# Antibody Fv variants against a TRASH domain-containing protein

The target is a TRASH domain-containing protein from the Parcubacteria group.

Target sequence: MENKSKIKSLVKKLIKFGFSVKLKTSGQKDPVCGMQATDAITYTYKSQAYFFCSDHCREQFEKEPERYIPK

Starting Fv, with the heavy chain (HC) and light chain (LC) each numbered sequentially: VH: EVQLVESGGGLVQPGGSLRLSCAASGFTFSEYGMNWVRQAPGKGLEWVGQILIEANSYTTHYAESVKGRFTISRDDSKNSLYLQMNSLKTEDTAVYYCARDGQGRRPSIRYWGQGTTVTVSS VL: DIVMTQTPLSLSVTPGQPASISCKSSQSLVYSHGVNLLNWVLQKPGQSPQRLIQEVPYRSSGVPDRFSGSGSGTDFTLKISRVEAEDVGVYYCMQSYNLVTFGQGTKLEIK

Computed backbone of the complex, before any changes:
């Protein structure tokens, strides 16, 4: 985040293409890989939204959601 | 089982209009972004555009080749995706597929319909 | 716009032999955490397209392991270790980094 001009340009692109303007997520982590997630990749399970870093991780979660949910 | 069934294709003259539909079943339609992809006879696949969900204000995006002439819409209560095609040109002749994204805003086209054929000819 | 270039555009392969298809993008497709937003799609004769590889190298469910995707950034390869008769069709690379763009397609035939 060292260049606010680059951040503003990215935000404009994301808005133009329907992406969220939230560049800093609230600390959400991808439940599959453990990495920082984006709110552009999501899946709702048992009325709770989950967020992912990739479509691959989301699809793994879709197959076996309970595997990746803390007990 | 995800099913996508396109309809509304046919023969139309240049400058004409046509409306395509895609009936969705087997998933919660309102939670997924949708795409149109076309394929001209003997040619490759060409992305036409997408429409996002209500949470993204139903934002649409279009390929430059169709911008201003085509409009994508959806009716979540009818599990239906639409493509309104105006000012049709002979180069719009193609099989048109609807395709489903994952949940969220980024395209991740996974499921495809069977296609409906549009022929634009004098 | 991101331009996707496939080579070769046509490929004729003896059954049981390997096949390799190259896809190059006009800009990097690397997304967060090293994820490559490059996918492979197959269209068999008379059928709708179907996904083979999502976000290289991940094979879609039900796709035989003789199909593998590799590469990063701008250069990607789809390999079929042993071509079978059912593999005939047109293979497309597809970027999903900025909207969607397909390569020109590579027609695979059995000789």
């Amino acid at each position: 985040m060292e260049n606010k001009s680059k951040i503003k340009s990215l935000v404009k692109k994301l808005i133009k293409f329907g992406f969220s303007v939230k560049l800093k997520t609230s600390g959400q982590k991808d439940p599959v890989c453990g990495m920082q997630a984006t709110d552009a990749i999501t899946y709702t399970y048992k009325s709770q939204a989950y967020f992912f870093c990739s479509d691959h991780c989301r699809e793994q979660f879709e197959k076996e959601p309970e595997r990746y949910i803390p007990k | 089982e995800v099913q996508l069934v396109e309809s509304g294709g046919g023969l139309v003259q240049p400058g004409g209009s046509l409306r395509l539909s895609c009936a969705a079943s087997g998933f919660t339609f309102s939670e997924y972004g949708m795409n149109w992809v076309r394929q001209a006879p003997g040619k490759g696949l060409e992305w036409v555009g997408q429409i996002l969900i209500e949470a993204n204000s139903y934002t649409t995006h279009y390929a430059e080749s169709v911008k201003g002439r085509f409009t994508i819409s959806r009716d979540d209560s009818k599990n239906s995706l639409y493509l309104q095609m105006n000012s049709l040109k002979t180069e719009d002749t193609a099989v048109y597929y609807c395709a489903r994204d994952g949940q969220g805003r980024r395209p991740s086209i996974r499921y495809w319909g069977q296609g409906t054929t549009v022929t634009v000819s004098s | 716009d991101i331009v996707m270039t496939q080579t070769p555009l046509s490929l004729s392969v003896t059954p049981g032999q390997p096949a390799s298809i190259s896809c190059k993008s006009s800009q990097s497709l690397v997304y967060s955490h090293g994820v490559n937003l490059l996918n492979w799609v197959l269209q068999k004769p008379g059928q709708s397209p179907q996904r083979l590889i999502q976000e290289v190298p991940y094979r879609s469910s039900g796709v035989p392991d003789r199909f593998s995707g590799s590469g990063s950034g701008t250069d990607f390869t789809l390999k079929i270790s042993r071509v079978e008769a059912e593999d005939v069709g047109v293979y497309y690379c597809m970027q999903s980094y900025n909207l969607v763009t397909f390569g020109q397609g590579t027609k695979l035939e059995i000789k």

Every structure and every verdict on binding here comes from computation, not from experiment.

## Variant 1: HC R106N and LC E55D

The calculation disfavors HC R106N combined with LC E55D, so the starting design stays the incumbent. The first mutation removes a positive charge from CDR-H3, and the second shortens an acidic side chain in CDR-L2. Neither design can be placed reliably on the target, so contacts cannot explain the result.

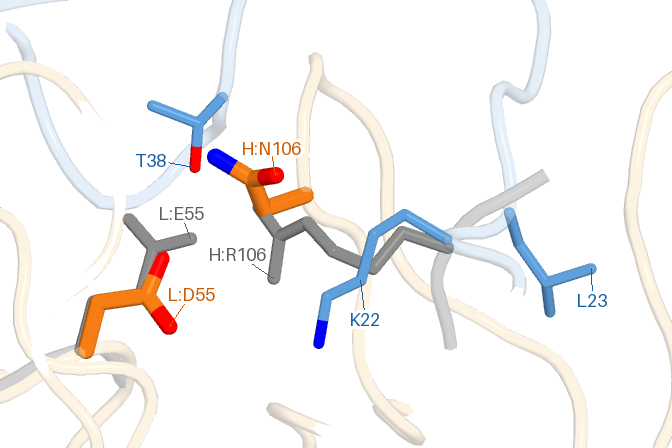
HC R106N and LC E55D, with the old binder overlaid on the new pose, old side chains in gray, new ones in orange, and target Lys22, Leu23 and Thr38 in blue. The close-ups each come from a single predicted structure, whose polar contacts are dashed; the text goes by what most predictions agree on, which may be fewer bonds.

## Variant 2: HC G102L

With HC G102L, the modelled interface deteriorates, and the mutation is dropped. Leucine adds bulk to CDR-H3 and allows less backbone freedom than glycine. The binding mode is uncertain both before and after, so it is unclear whether either effect is responsible.

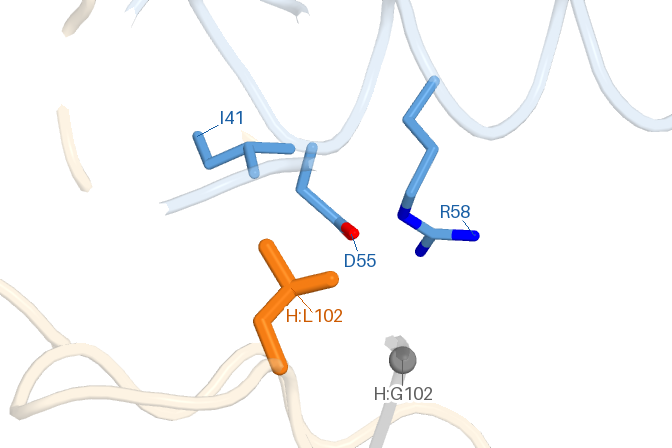
HC G102L with target Ile41, Asp55 and Arg58.

## Variant 3: HC P107I

HC P107I is favored by the calculation and becomes the incumbent. The Fv now has a credible pose, although HC Ile107 only grazes target Asp55. So little direct contact suggests an indirect benefit: removing proline's ring constraint may let CDR-H3 take a shape that presents its other residues to the target.

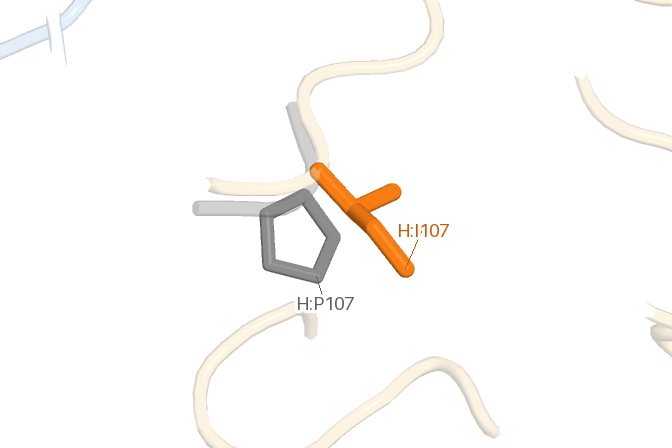
HC P107I, with no target residue near enough to draw.

## Variant 4: HC Q103R and HC R110Y

Pairing HC Q103R with HC R110Y makes the modelled interface deteriorate sharply. In the incumbent, HC Gln103 lies against target Thr42 and Tyr43, hydrogen-bonds to Thr44, and uses its backbone to bond with Thr42 and Arg58. HC Arg110 forms salt bridges with target Glu59 and Glu62.

The variant has no dependable pose. Disturbing the polar network or losing the charge pairing could each account for that, and neither mutation is kept.

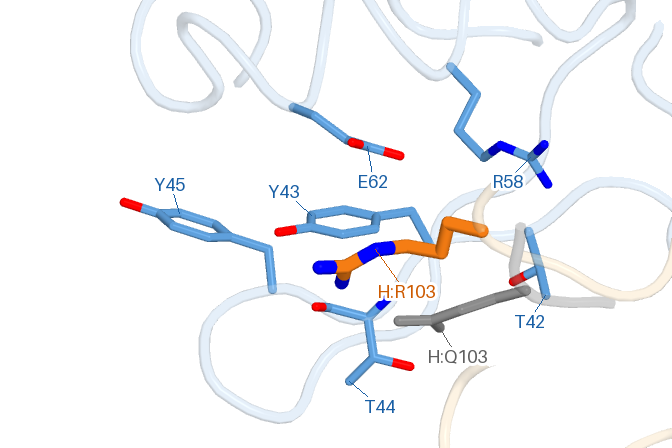
HC Q103R overlaid on the earlier pose, with target Thr42, Tyr43, Thr44, Tyr45, Arg58 and Glu62.

## Variant 5: LC Y31D

The modelled interface improves with LC Y31D, which is carried forward. LC Tyr31 in CDR-L1 only brushes target Thr38, Ala40 and Ile41, and the aspartate has no consistent partner. Nearby, LC His33 gives up target Met35 and settles against Cys53. The HC Gln103 backbone bond to target Arg58 and the LC Gln54 packing against target Asp55 also drop out. A smaller residue may let CDR-L1 sit better, though these mixed changes do not establish that.

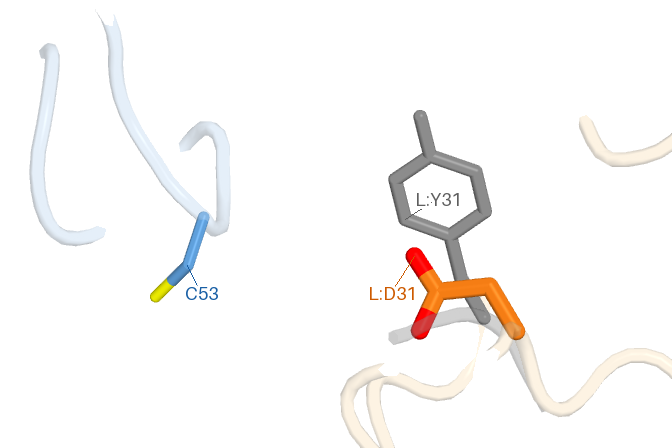
LC Y31D and target Cys53, with the old binder overlaid on the new pose.

## Variant 6: HC R105S

HC R105S is strongly disfavored, and the incumbent stands. HC Arg105 forms a salt bridge with target Asp39, rests against Ala40 and shares a backbone hydrogen bond with it. Serine could keep the backbone bond, but it has neither the reach nor the charge for the salt bridge. The pose becomes unreliable, suggesting that this arginine helps anchor CDR-H3.

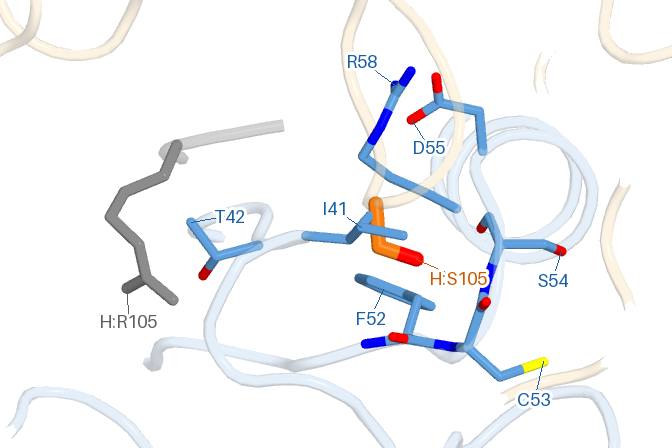
HC R105S overlaid on the earlier pose, with target residues including Ile41, Thr42, Asp55 and Arg58.

## Variant 7: HC I53T

The calculation favors HC I53T, so it joins HC P107I and LC Y31D in the incumbent. Neither isoleucine nor threonine at this CDR-H2 position makes lasting contact with the target. The new side chain is smaller and more polar, but the contacts do not explain the gain.

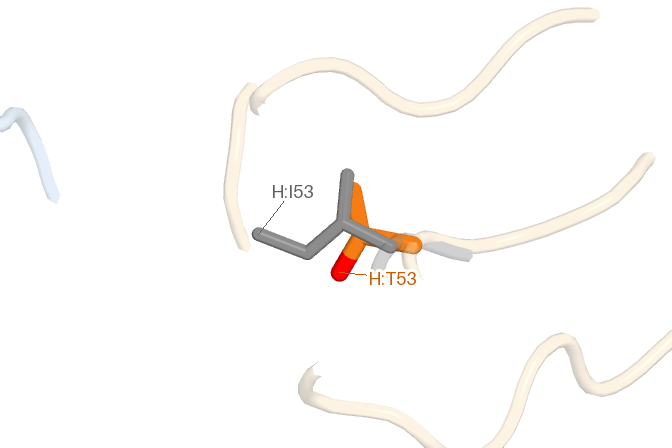
HC I53T, with no target residue within drawing range.

## Variant 8: HC Y32Q and HC S108I

Together, HC Y32Q and HC S108I are heavily disfavored and are discarded. HC Tyr32 in CDR-H1 makes only glancing contact with target Tyr43, while HC Ser108 hydrogen-bonds to target Arg58. The variant cannot be placed with confidence. Isoleucine lacks serine's hydroxyl and may crowd CDR-H3, but losing the aromatic ring in CDR-H1 could matter just as much.

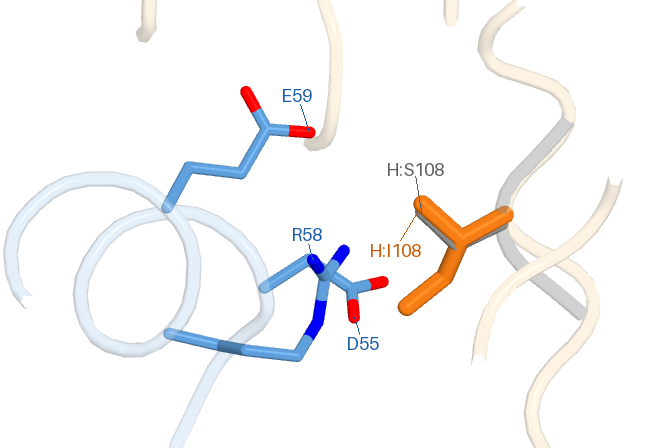
HC S108I overlaid on the earlier pose, with target Asp55, Arg58 and Glu59.

## Variant 9: LC Q54Y

LC Q54Y comes out about level with the incumbent and is not adopted. In the incumbent, the framework residue LC Gln54 again rests against target Asp55. Tyrosine keeps that contact and adds packing and hydrogen bonds with target His56 and Glu59, while the pose shifts. Extra contacts at one residue need not mean stronger predicted binding overall.

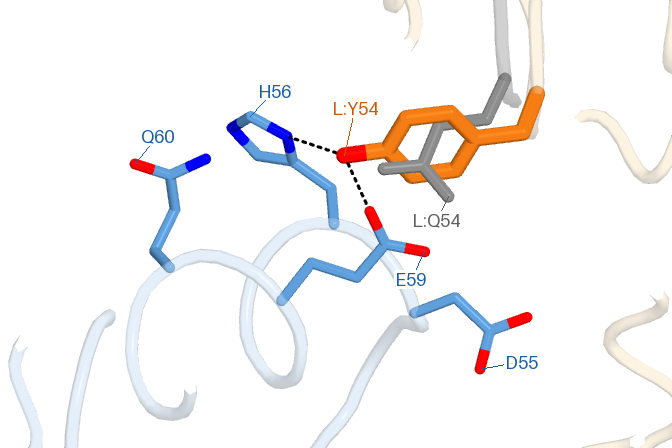
LC Q54Y with target Asp55, His56, Glu59 and Gln60.

## Variant 10: HC R105S

When HC R105S is made with HC Thr53 in place, the modelled interface deteriorates severely. The incumbent's HC Arg105 still pairs with target Asp39 and lies along Ala40, and serine again leaves no trustworthy pose. The CDR-H2 mutation does not appear to ease the dependence on this arginine, which stays.

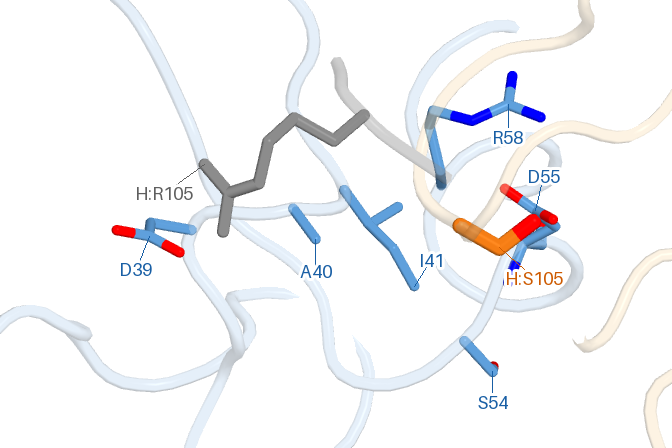
HC R105S overlaid on the earlier pose, with target residues including Asp39, Ala40 and Ile41.

## Variant 11: LC S96N

The calculation is essentially indifferent to LC S96N, leaving the incumbent unchanged. LC Ser96 in CDR-L3 has no stable target contact, and the longer asparagine only just reaches target Asp55. That fits a position at the rim of the interface, where a modest polar swap has little effect.

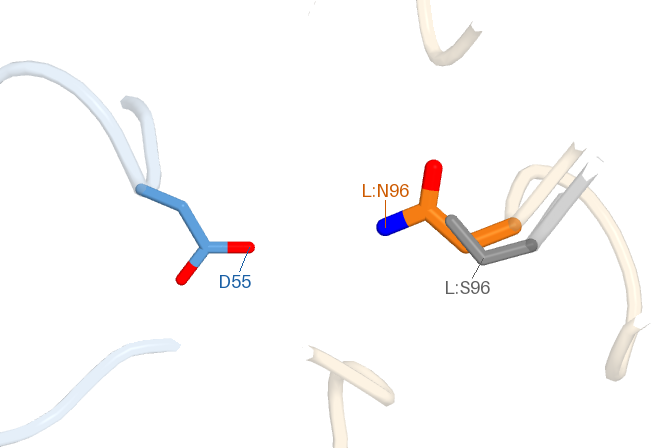
LC S96N with target Asp55.

## Variant 12: HC R105P

HC R105P is disfavored by a wide margin and is dropped. Proline removes the charge that pairs with target Asp39. It also restricts the backbone and lacks an amide hydrogen, which may upset the main-chain pairing with target Ala40. No convincing pose remains, but since serine has the same effect, loss of the arginine side chain may be explanation enough.

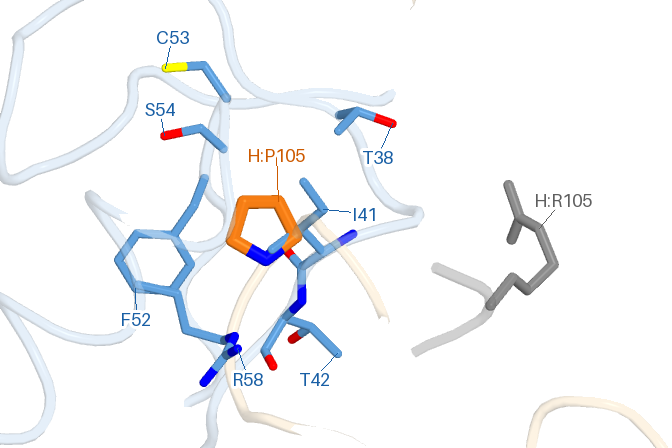
HC R105P overlaid on the earlier pose, with target residues including Thr38, Ile41, Thr42 and Phe52.

## Variant 13: HC G104T

A large deterioration of the modelled interface follows HC G104T, so glycine stays. HC Gly104 only skims target Ala40 and Thr42, yet threonine leaves the binding mode unresolved. The position lies between HC Gln103 and HC Arg105, which both hydrogen-bond to the target. A beta-branched residue probably lacks either the room or the backbone flexibility needed here.

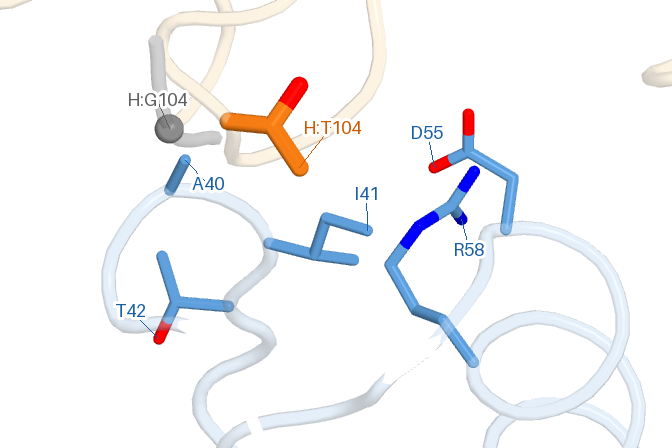
HC G104T overlaid on the earlier pose, with target Ala40, Ile41, Thr42, Asp55 and Arg58.

## Variant 14: HC G102T and LC S96N

Combining HC G102T with LC S96N improves the modelled interface, and both enter the incumbent. HC Thr102 packs against Arg58 in the target's helix, where glycine makes no regular contact. LC Asn96 grazes target Asp55, and HC Ser108 loses its hydrogen bond to target Arg58.

Because LC S96N alone is neutral on the same background, the gain probably comes from the threonine, by itself or in concert with the asparagine. Leucine at HC 102 is disfavored in variant 2, so a compact residue may suit the site, although that test uses a different background with HC Pro107 still present.

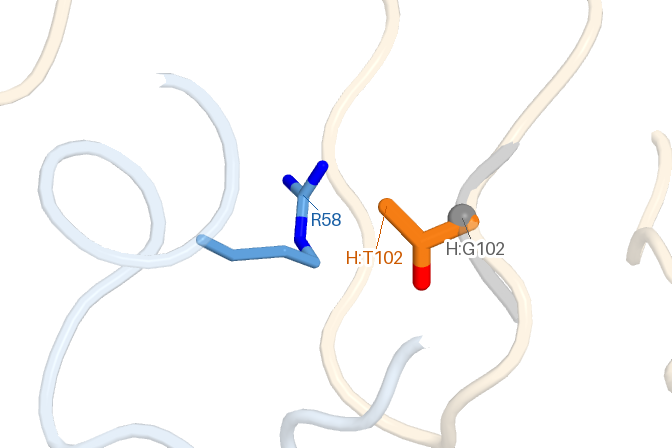
HC G102T with target Arg58.

## Variant 15: HC R110Y and LC Q54R

The pair HC R110Y and LC Q54R is disfavored by the calculation, and neither is retained. HC Arg110's salt bridge with target Glu59 disappears, and the tyrosine finds no steady partner. LC Gln54 touches target Asp55 and hydrogen-bonds to Glu59, whereas LC Arg54 forms its own salt bridge with Glu59 and hydrogen-bonds to His56. HC Ser108 also gains a bond to target Asp55.

Supplying the positive charge from the other chain is apparently not an even trade, though neither mutation is tested alone.

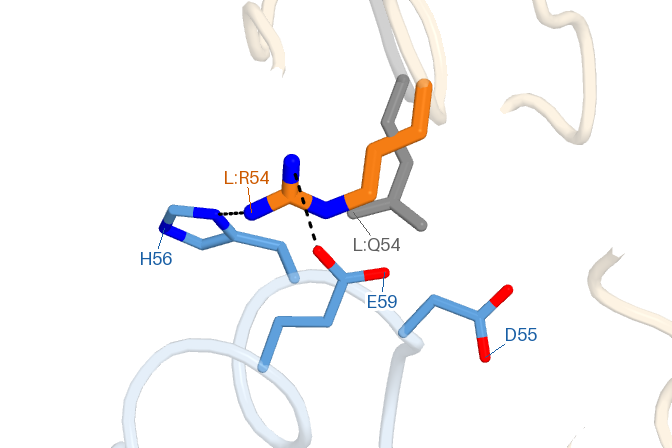
LC Q54R with target Asp55, His56 and Glu59.

## Variant 16: LC Q54Y

On the current incumbent, LC Q54Y makes no appreciable difference to the calculation, so glutamine remains. Tyrosine lies across target Asp55, His56 and Glu59, hydrogen-bonding to the latter two. LC Gln54 already contacts Asp55 and bonds to Glu59, so the larger residue may partly duplicate what is there.

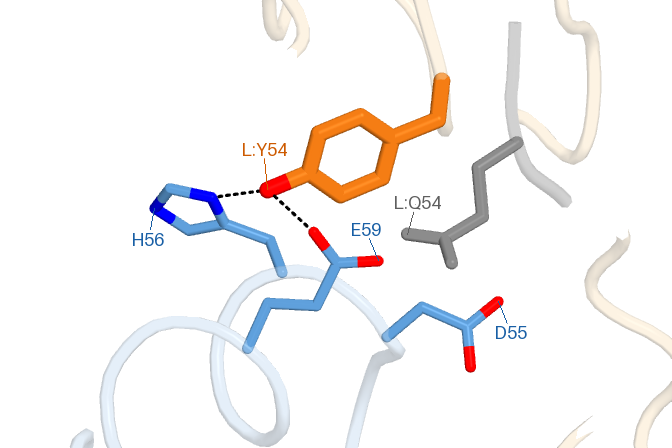
LC Q54Y beside target Asp55, His56 and Glu59.

## Variant 17: HC R105S and LC Q54Y

The modelled interface deteriorates when HC R105S accompanies LC Q54Y, and the incumbent holds. HC Ser105 keeps the backbone bond to target Ala40 but loses the Asp39 salt bridge and the packing against both residues. LC Tyr54 engages the target helix as before, while HC Arg106 gains packing against target Ala40 and HC Ser108 bonds to target Asp55.

Since LC Q54Y alone is neutral, the serine is the likely cause. The drop is milder than in variants 6 and 10 and a pose survives, which could reflect the tyrosine, the mutations from variant 14, or both.

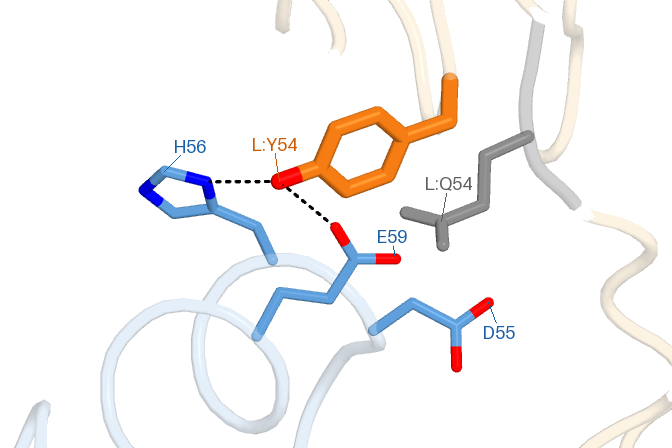
LC Q54Y in the double mutant, with target Asp55, His56 and Glu59.

## The resulting design

The best design overall is variant 14, which carries HC I53T, G102T and P107I together with LC Y31D and S96N. The calculation favors it by a large margin over the start, and its predicted interface is of moderate confidence.

Final sequence: VH: EVQLVESGGGLVQPGGSLRLSCAASGFTFSEYGMNWVRQAPGKGLEWVGQILTEANSYTTHYAESVKGRFTISRDDSKNSLYLQMNSLKTEDTAVYYCARDTQGRRISIRYWGQGTTVTVSS VL: DIVMTQTPLSLSVTPGQPASISCKSSQSLVDSHGVNLLNWVLQKPGQSPQRLIQEVPYRSSGVPDRFSGSGSGTDFTLKISRVEAEDVGVYYCMQNYNLVTFGQGTKLEIK

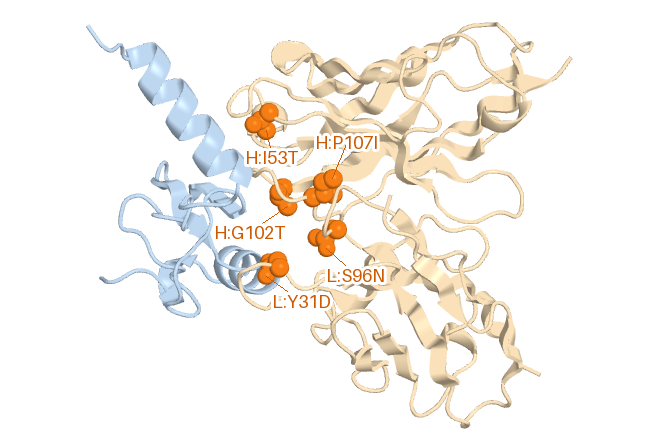
The whole final complex, with the target in pale blue, the binder in pale orange and the side chains that differ from the start as orange spheres.

## What this target wants from a binder

The predictions favor a CDR-H3 that runs along target Asp39 to Thr44, where a loop leads into a strand. HC 105 calls for a long, positive side chain, with arginine reaching target Asp39. The backbones of HC Arg105 and Arg106 bond to target Ala40, and Arg106 also rests against target Ile41. HC Gln103 supplies a neutral polar side chain that lies against target Thr42 and Tyr43 and bonds to Thr44. Around these anchors, the models prefer glycine at HC 104, isoleucine over proline at HC 107, and a compact threonine at HC 102 against target Arg58.

On the target's helix, Glu59 is met by positive charges from HC Arg110 and LC Arg51, plus a hydrogen bond from LC 54, where glutamine and tyrosine serve about equally. LC Glu55 bonds to the backbone of target Asp55 and His56 despite the nearby like charge, and LC Tyr58 packs against that histidine. LC His33 and Val35 cover target Cys53 and Ser54. Smaller polar residues are favored at LC 31 and HC 53, although neither makes steady contact.

The calculations argue against serine or proline at HC 105, threonine at HC 104 and, at least in the starting loop, leucine at HC 102. Replacing HC Gln103 or Arg110 also looks risky, but that evidence comes only from paired mutations. Overall, the predictions favor preserving the CDR-H3 charge pairs over adding contacts at LC 54.